How does a small protein grip a site that is both oily and charged? The target, a DUF1440 domain-containing protein, presents a mostly helical surface where leucines lie among lysines and an aspartate. A binder has to cover the hydrocarbon without stranding the charges.

Target: MMRAVLARAAFGCAAGAVATYIMDIATGMLYTEDIKRRESEIQSESATAVLARRLLDSLELHPTDADVNKLAPLLHWSLGIKSGGVAGVLAGRSSLASGLAVAGAMFAFDNVGLPALKAAPPTSRYPWQTTLRSFIGHATYAFTFALAYEGLRALADS

Starting minibinder, 65 residues: MKREDYTPLEFFFYVLAKLYKKLSKSGLGSSPIARYLESEFSKAYAIYGKDSEFVKDFEEELYGD

Co-folded model of the target and the binder:
């Protein structure tokens, strides 16, 4: 007999993958050339790429840009998928509430955690549009997660 | 296989194997994070199969000296 926790984690991971995909589309649509240029003038390498490079350096792998470009997207997707798994396990009465909780934690990590780790400059150095894109992206993640999670659960129950 | 020939997913598992080996050498082979990494290795076996060229490289990194 499968435990309910394992099922919620599996549906959560699947919903998290869908939510990550849709979030990336939404943030890409909001990513104007002006904002892209202004962000790259502050730091040209993404915070995720900085973290990937540091991980590879700590393993004494002497990473190339190609190595970083392979690893960084996988870190991004792993975070989105596993956060969906957590949100699924925590989904009691409301999958939107658990989705908002993990999306809020991801938003806080991006805007406070990454600067604290020196993987990104302080958030105040970026245009306000950068922070707005991040907020909209994580809100999109939360709503997409809830819709996908509830849809997957409904199909499994039928 | 050469490192530069790995797909992104192969490279991801290669990096996890390196991390696991470093944890083991540091006395953290029984830690919760080491157990988490072991669960990720099961996925590599399921995806690539035990007899694949990648899994041979992966096991050499994981269990080699």
């Amino acid at each position: 007999m499968m435990r309910a926790v394992l099922a919620r984690a599996a549906f959560g991971c699947a919903a998290g993958a869908v939510a990550t995909y849709i979030m990336d589309i939404a943030t890409g649509m909001l990513y104007t050339e002006d904002i892209k240029r202004r962000e790259s003038e502050i730091q040209s390498e993404s915070a995720t790429a900085v973290l990937a490079r540091r991980l590879l350096d700590s393993l004494e792998l002497h990473p190339t840009d190609a190595d970083v470009n392979k690893l960084a997207p996988l870190l991004h997707w792993s975070l989105g998928i596993k956060s969906g798994g957590v949100a699924g396990v925590l989904a009691g009465r409301s999958s939107l509430a658990s989705g908002l909780a993990v999306a809020g934690a991801m938003f806080a990590f991006d805007n406070v955690g990454l600067p604290a780790l020196k993987a990104a400059p302080p958030t105040s150095r970026y245009p306000w549009q950068t922070t707005l894109r991040s907020f909209i992206g994580h809100a999109t993640y939360a709503f997409t997660f809830a819709l996908a999670y509830e849809g997957l659960r409904a199909l499994a129950d039928s | 296989m050469k490192r530069e020939d790995y797909t992104p997913l192969e490279f991801f598992f290669y990096v996890l194997a390196k991390l696991y080996k470093k944890l083991s050498k540091s006395g953290l082979g029984s830690s919760p994070i080491a157990r988490y990494l072991e669960s990720e290795f099961s996925k590599a076996y399921a995806i690539y199969g035990k007899d694949s060229e990648f899994v041979k490289d992966f096991e050499e990194e994981l269990y080699g000296d």

All structures and binding effects here are predicted by computation, not measured in a laboratory. Below, residues numbered 55 or higher are the target's, and the rest are the binder's.

## Design 1

Problem: Y36, on the binder's second helix, hydrogen-bonds to and rests against target K82. Loop residue G49 has no lasting contact. What does Y36D+G49P do?

Solution: It is predicted to bind better and becomes the running best. D36 forms a salt bridge with K82, and F12 gains contact with target S78. Charge pairing plausibly helps, though P49, still without a partner, might contribute by stiffening its loop.

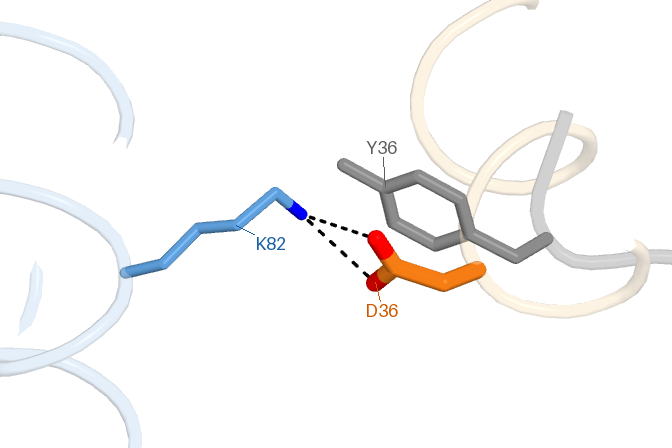
Y36D beside K82, with the old side chain gray, the new one orange and target residues blue. Dashes in these pictures mark polar contacts in a single prediction; the text follows the consensus of the predictions, so the two can differ.

## Design 2

Problem: F11, on the first helix, lies against target L56, D67, K70 and L71, while E40 pairs with K82. How does F11N+E40F fare?

Solution: It is expected to hurt badly, and no reliable binding arrangement emerges. Losing either the hydrophobic ring or the salt bridge could be responsible.

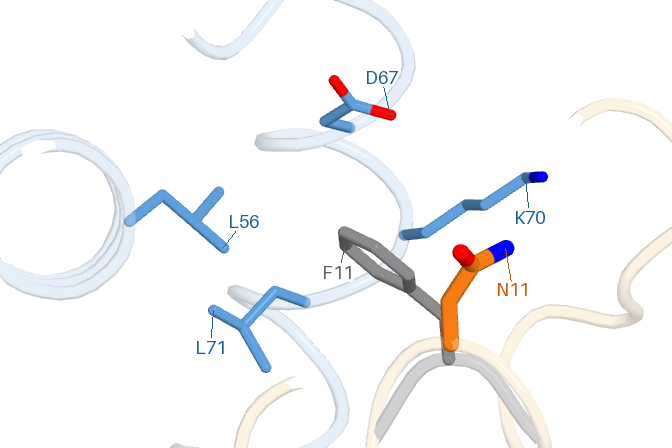
F11N laid onto the earlier design's pose, near L56, D67, K70 and L71.

## Design 3

Problem: Y14 leans on target L61. Can leucines replace both this ring and F11, as in F11L+Y14L?

Solution: The pair is predicted to bind far worse. L11 keeps D67 and K70 but misses L56 and L71, and L14 has no steady partner. Leucine may be too short to span this patch.

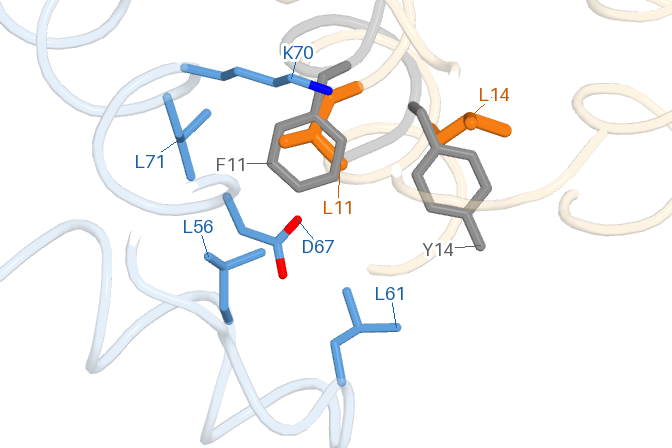
F11L+Y14L with target L56, L61, D67, K70 and L71.

## Design 4

Problem: F12 covers target L74 and S78, and L19 meets L55 and L59. What follows from F12M+L19Y?

Solution: A large drop in affinity is expected. M12 touches L71 and L74 but leaves S78, Y19 keeps only L59, and D36 loses its salt bridge. The altered shapes may shift how the binder sits.

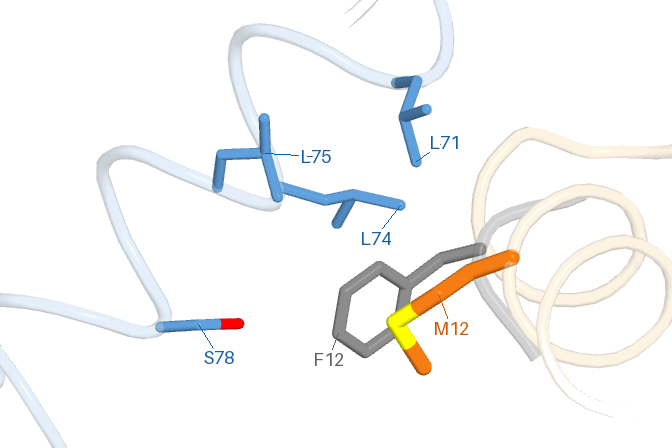
F12M with target L71, L74, L75 and S78.

## Design 5

Problem: K22 lies along target L59 and hydrogen-bonds to the backbone of S58. What if it reverses charge while F11 gains a hydroxyl, in F11Y+K22E?

Solution: This design underperforms heavily in silico, with no trustworthy pose. Glutamate cannot donate lysine's hydrogen bond, and burying a hydroxyl among leucines may also be costly.

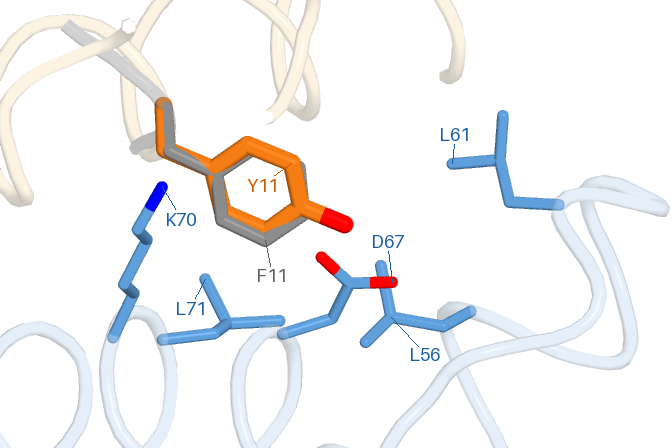
F11Y with target L56, L61, D67, K70 and L71.

## Design 6

Problem: Loop residue R3 touches target L61, hydrogen-bonds to its backbone and pairs with D67. D36 pairs with K82. How does R3W+D36H compare?

Solution: Predicted binding is much worse. W3 rests on L61 and D67 without polar bonds, and H36 contacts K82 with a hydrogen bond but no salt bridge. The lost polar interactions probably outweigh the added ring surface.

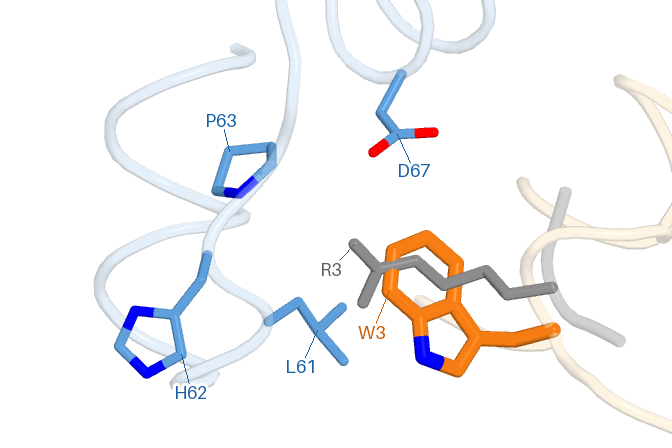
R3W with target L61, H62, P63 and D67.

## Design 7

Problem: R3Q+E40D neutralizes the partner of target L61 and D67, and shortens an acid paired with K82. What is the net effect?

Solution: It is expected to enhance affinity, giving a new running best. Q3 retains the L61 contacts and hydrogen-bonds to D67. D40 keeps the salt bridge, and D36 now also nestles against K82. Hydrogen bonding apparently suffices at position 3, though neither swap can be credited alone.

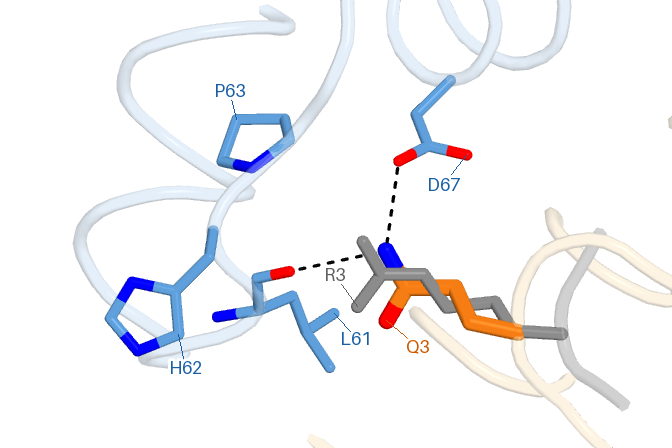
R3Q with target L61, H62, P63 and D67.

## Design 8

Problem: P8 sits against target K70, and F12 against L74 and S78. What happens with the polar pair P8Q+F12T?

Solution: The swaps are expected to hurt severely, and the binder cannot be placed with confidence. Threonine probably covers too little of L74, and proline's rigidity may be missed too.

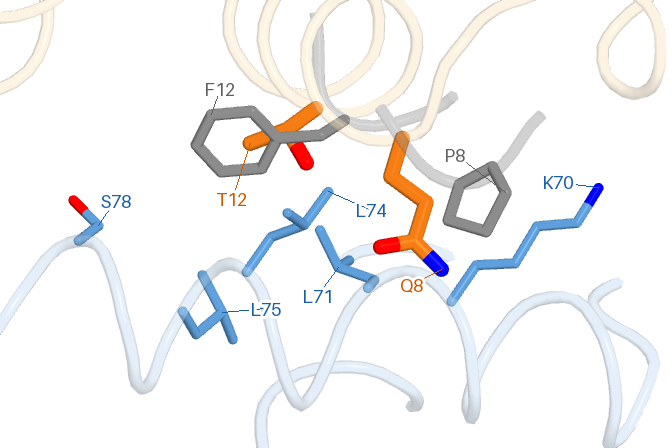
P8Q+F12T with target K70, L71, L74, L75 and S78.

## Design 9

Problem: Q3 hydrogen-bonds to target L61 and D67, while E4 bonds to K70 through its backbone. Does Q3F+E4Y suit this loop?

Solution: It is predicted to bind much worse, with no dependable pose. Phenylalanine cannot make glutamine's hydrogen bonds, and removing an acid near K70 may add to the cost.

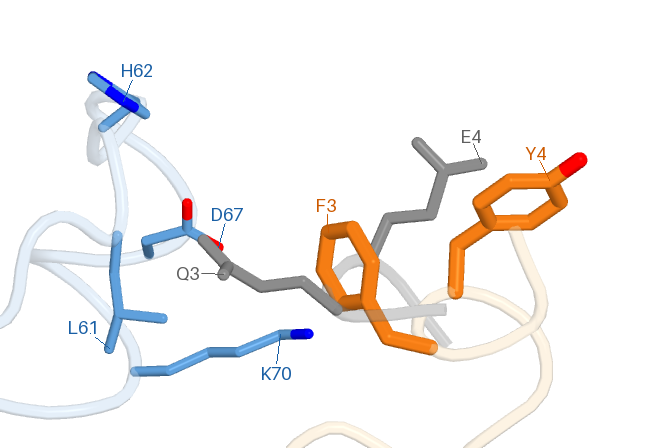
Q3F+E4Y laid onto the earlier design's pose, near L61, H62, D67 and K70.

## Design 10

Problem: E4N+F12Y changes one partner of target K70 and adds a hydroxyl to the ring on L74 and S78. Which way does it go?

Solution: It underperforms the running best in silico. Y12 keeps L74 and hydrogen-bonds to S78, but N4 only grazes D67 and K70. The new bond may not repay the loosened loop.

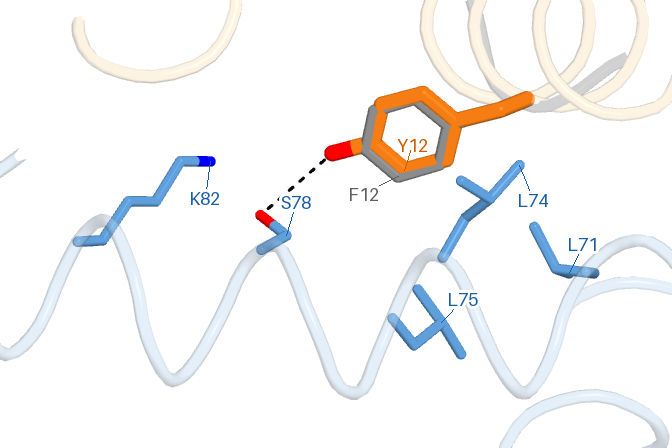
F12Y with target L71, L74, L75, S78 and K82.

## Design 11

Problem: The backbone of loop residue Y6 hydrogen-bonds to target K70. What if the same ring swap accompanies an acid here, in Y6D+F12Y?

Solution: This is expected to reduce affinity sharply. D6 preserves the backbone bond, and Y12 touches L71 and L74 and bonds to S78. Yet Q3 loses both hydrogen bonds, suggesting a displaced loop.

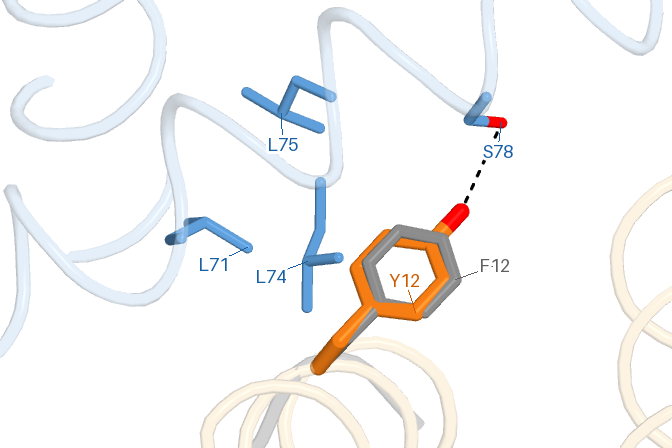
F12Y with target L71, L74, L75 and S78.

## Design 12

Problem: L9 just brushes target L74, which F12 covers. How does L9R+F12N do?

Solution: It is predicted to bind far worse, and no convincing complex forms. Two polar side chains probably make poor neighbors for L74.

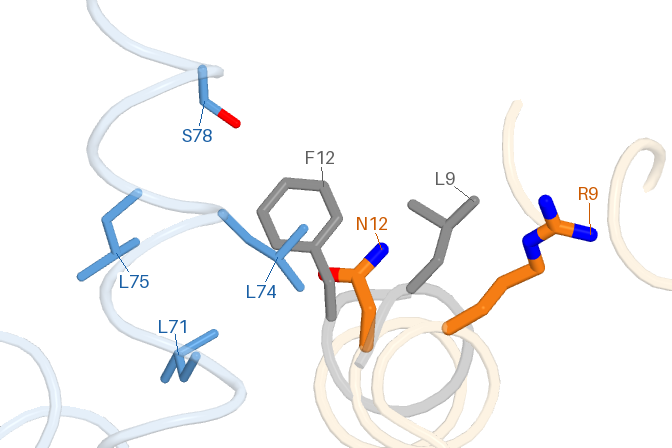
L9R+F12N with target L71, L74, L75 and S78.

## Design 13

Problem: Y6 bonds to target K70, and K22 holds S58 and L59. What comes of Y6F+K22Y?

Solution: In silico, it underperforms by a wide margin. Both hydrogen bonds vanish, leaving F6 skimming K70 and Y22 skimming L59. Position 22 may need lysine's flexible reach, and Y6's hydroxyl may help shape the loop.

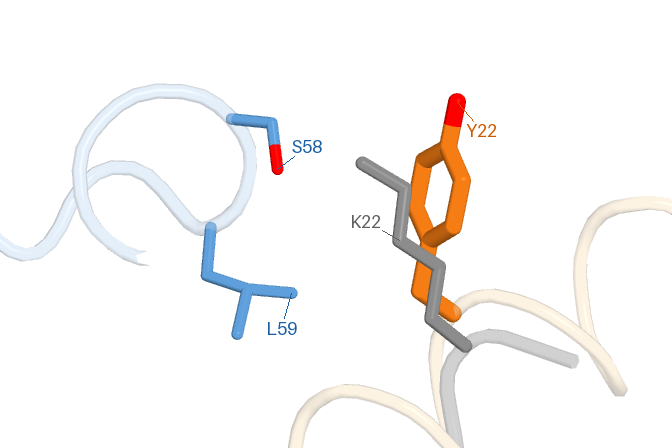
K22Y with target S58 and L59.

## Design 14

Problem: P8 and F11 both press on target K70, with F11 also reaching L56, D67 and L71. What does P8G+F11Y bring?

Solution: It is expected to hurt greatly. Y11 keeps the same partners, but G8 scarcely reaches K70 and L74, and Q3 loses its hydrogen bonds. Either glycine's flexibility or the hydroxyl could unsettle the loop.

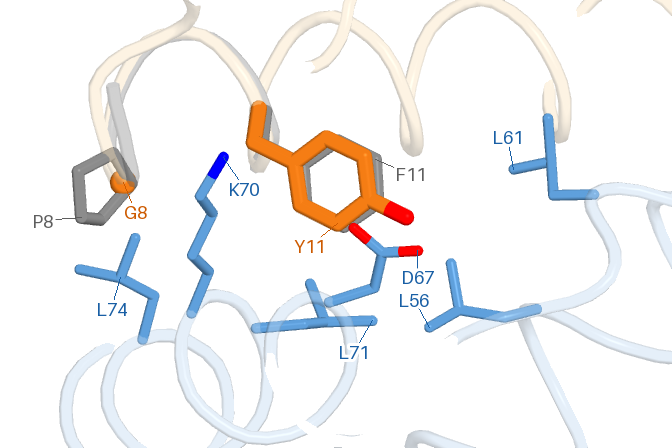
P8G+F11Y with target L56, L61, D67, K70, L71 and L74.

## Design 15

Problem: K43 and A44, on the second helix, have no steady target contact in the running best. Does K43L+A44V matter?

Solution: It outperforms the running best in silico and replaces it. Neither new residue engages the target, so contacts do not explain this. K43 lies near target K82 in the starting design, so reduced repulsion is one possibility, and better internal packing is another.

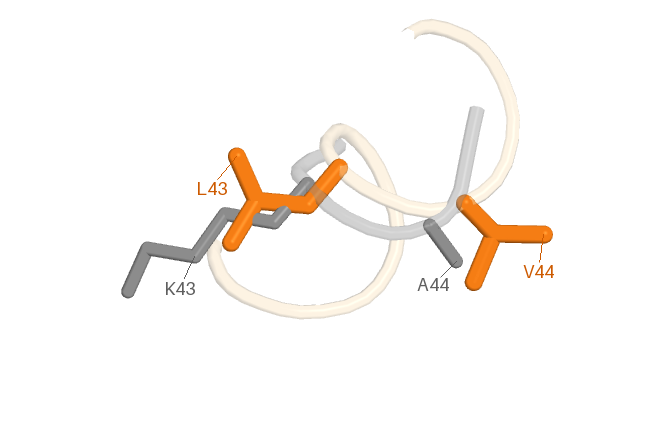
K43L+A44V, with no target residue close enough to draw.

## Design 16

Problem: L9 lightly touches target L74, and E38 has no regular partner. What about L9M+E38K?

Solution: Predicted binding is about the same, so the running best stands. M9 still only brushes L74 and K38 stays unpaired, suggesting tolerant, peripheral positions.

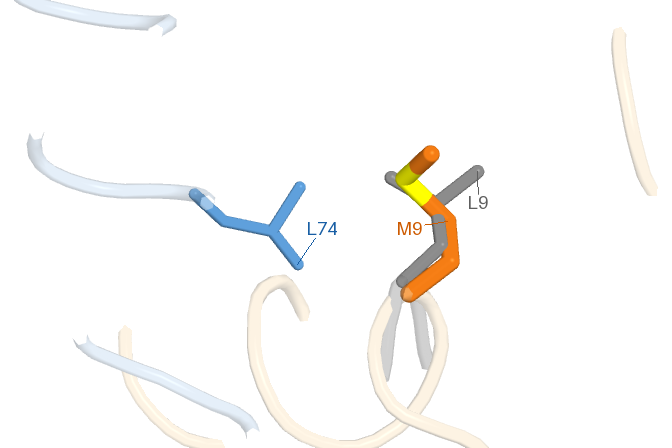
L9M beside target L74.

## What the target wants

The best design is design 15, carrying R3Q+Y36D+E40D+K43L+A44V+G49P. It has a confidently modelled interface and is predicted to bind far better than the start.

Final sequence: MKQEDYTPLEFFFYVLAKLYKKLSKSGLGSSPIARDLESDFSLVYAIYPKDSEFVKDFEEELYGD

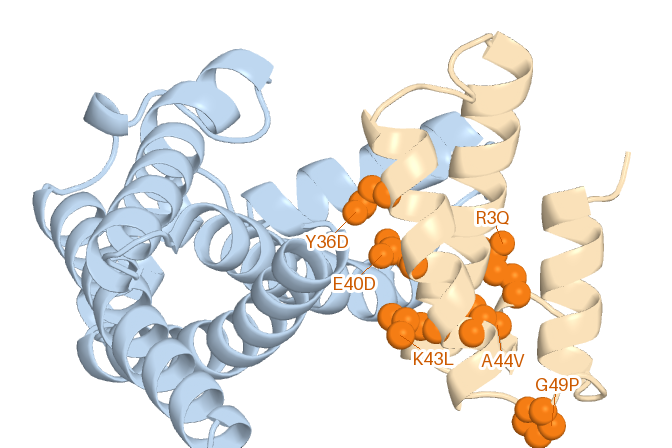
The final complex, with the target pale blue, the binder pale orange and side chains that differ from the start as orange spheres.

The predictions favor a hydrophobic center on the binder's first helix: F11 against target L56 and L71, F12 over L74, and V15 and L19 along the neighboring leucines. Every design replacing either phenylalanine is predicted to bind worse, although each also carries a second swap.

Around that center, they favor polar partners: glutamine at 3 for the L61 backbone and D67, lysine at 22 for the S58 backbone, and aspartates at 36 and 40 for K82. E4, Y6 and P8 are best kept beside K70, and hydrophobic residues at 43 and 44 appear welcome. The changes to avoid, by these predictions, are aromatic rings at 3 or 22, smaller or more polar side chains at 11 or 12, and removal of the acids facing K82.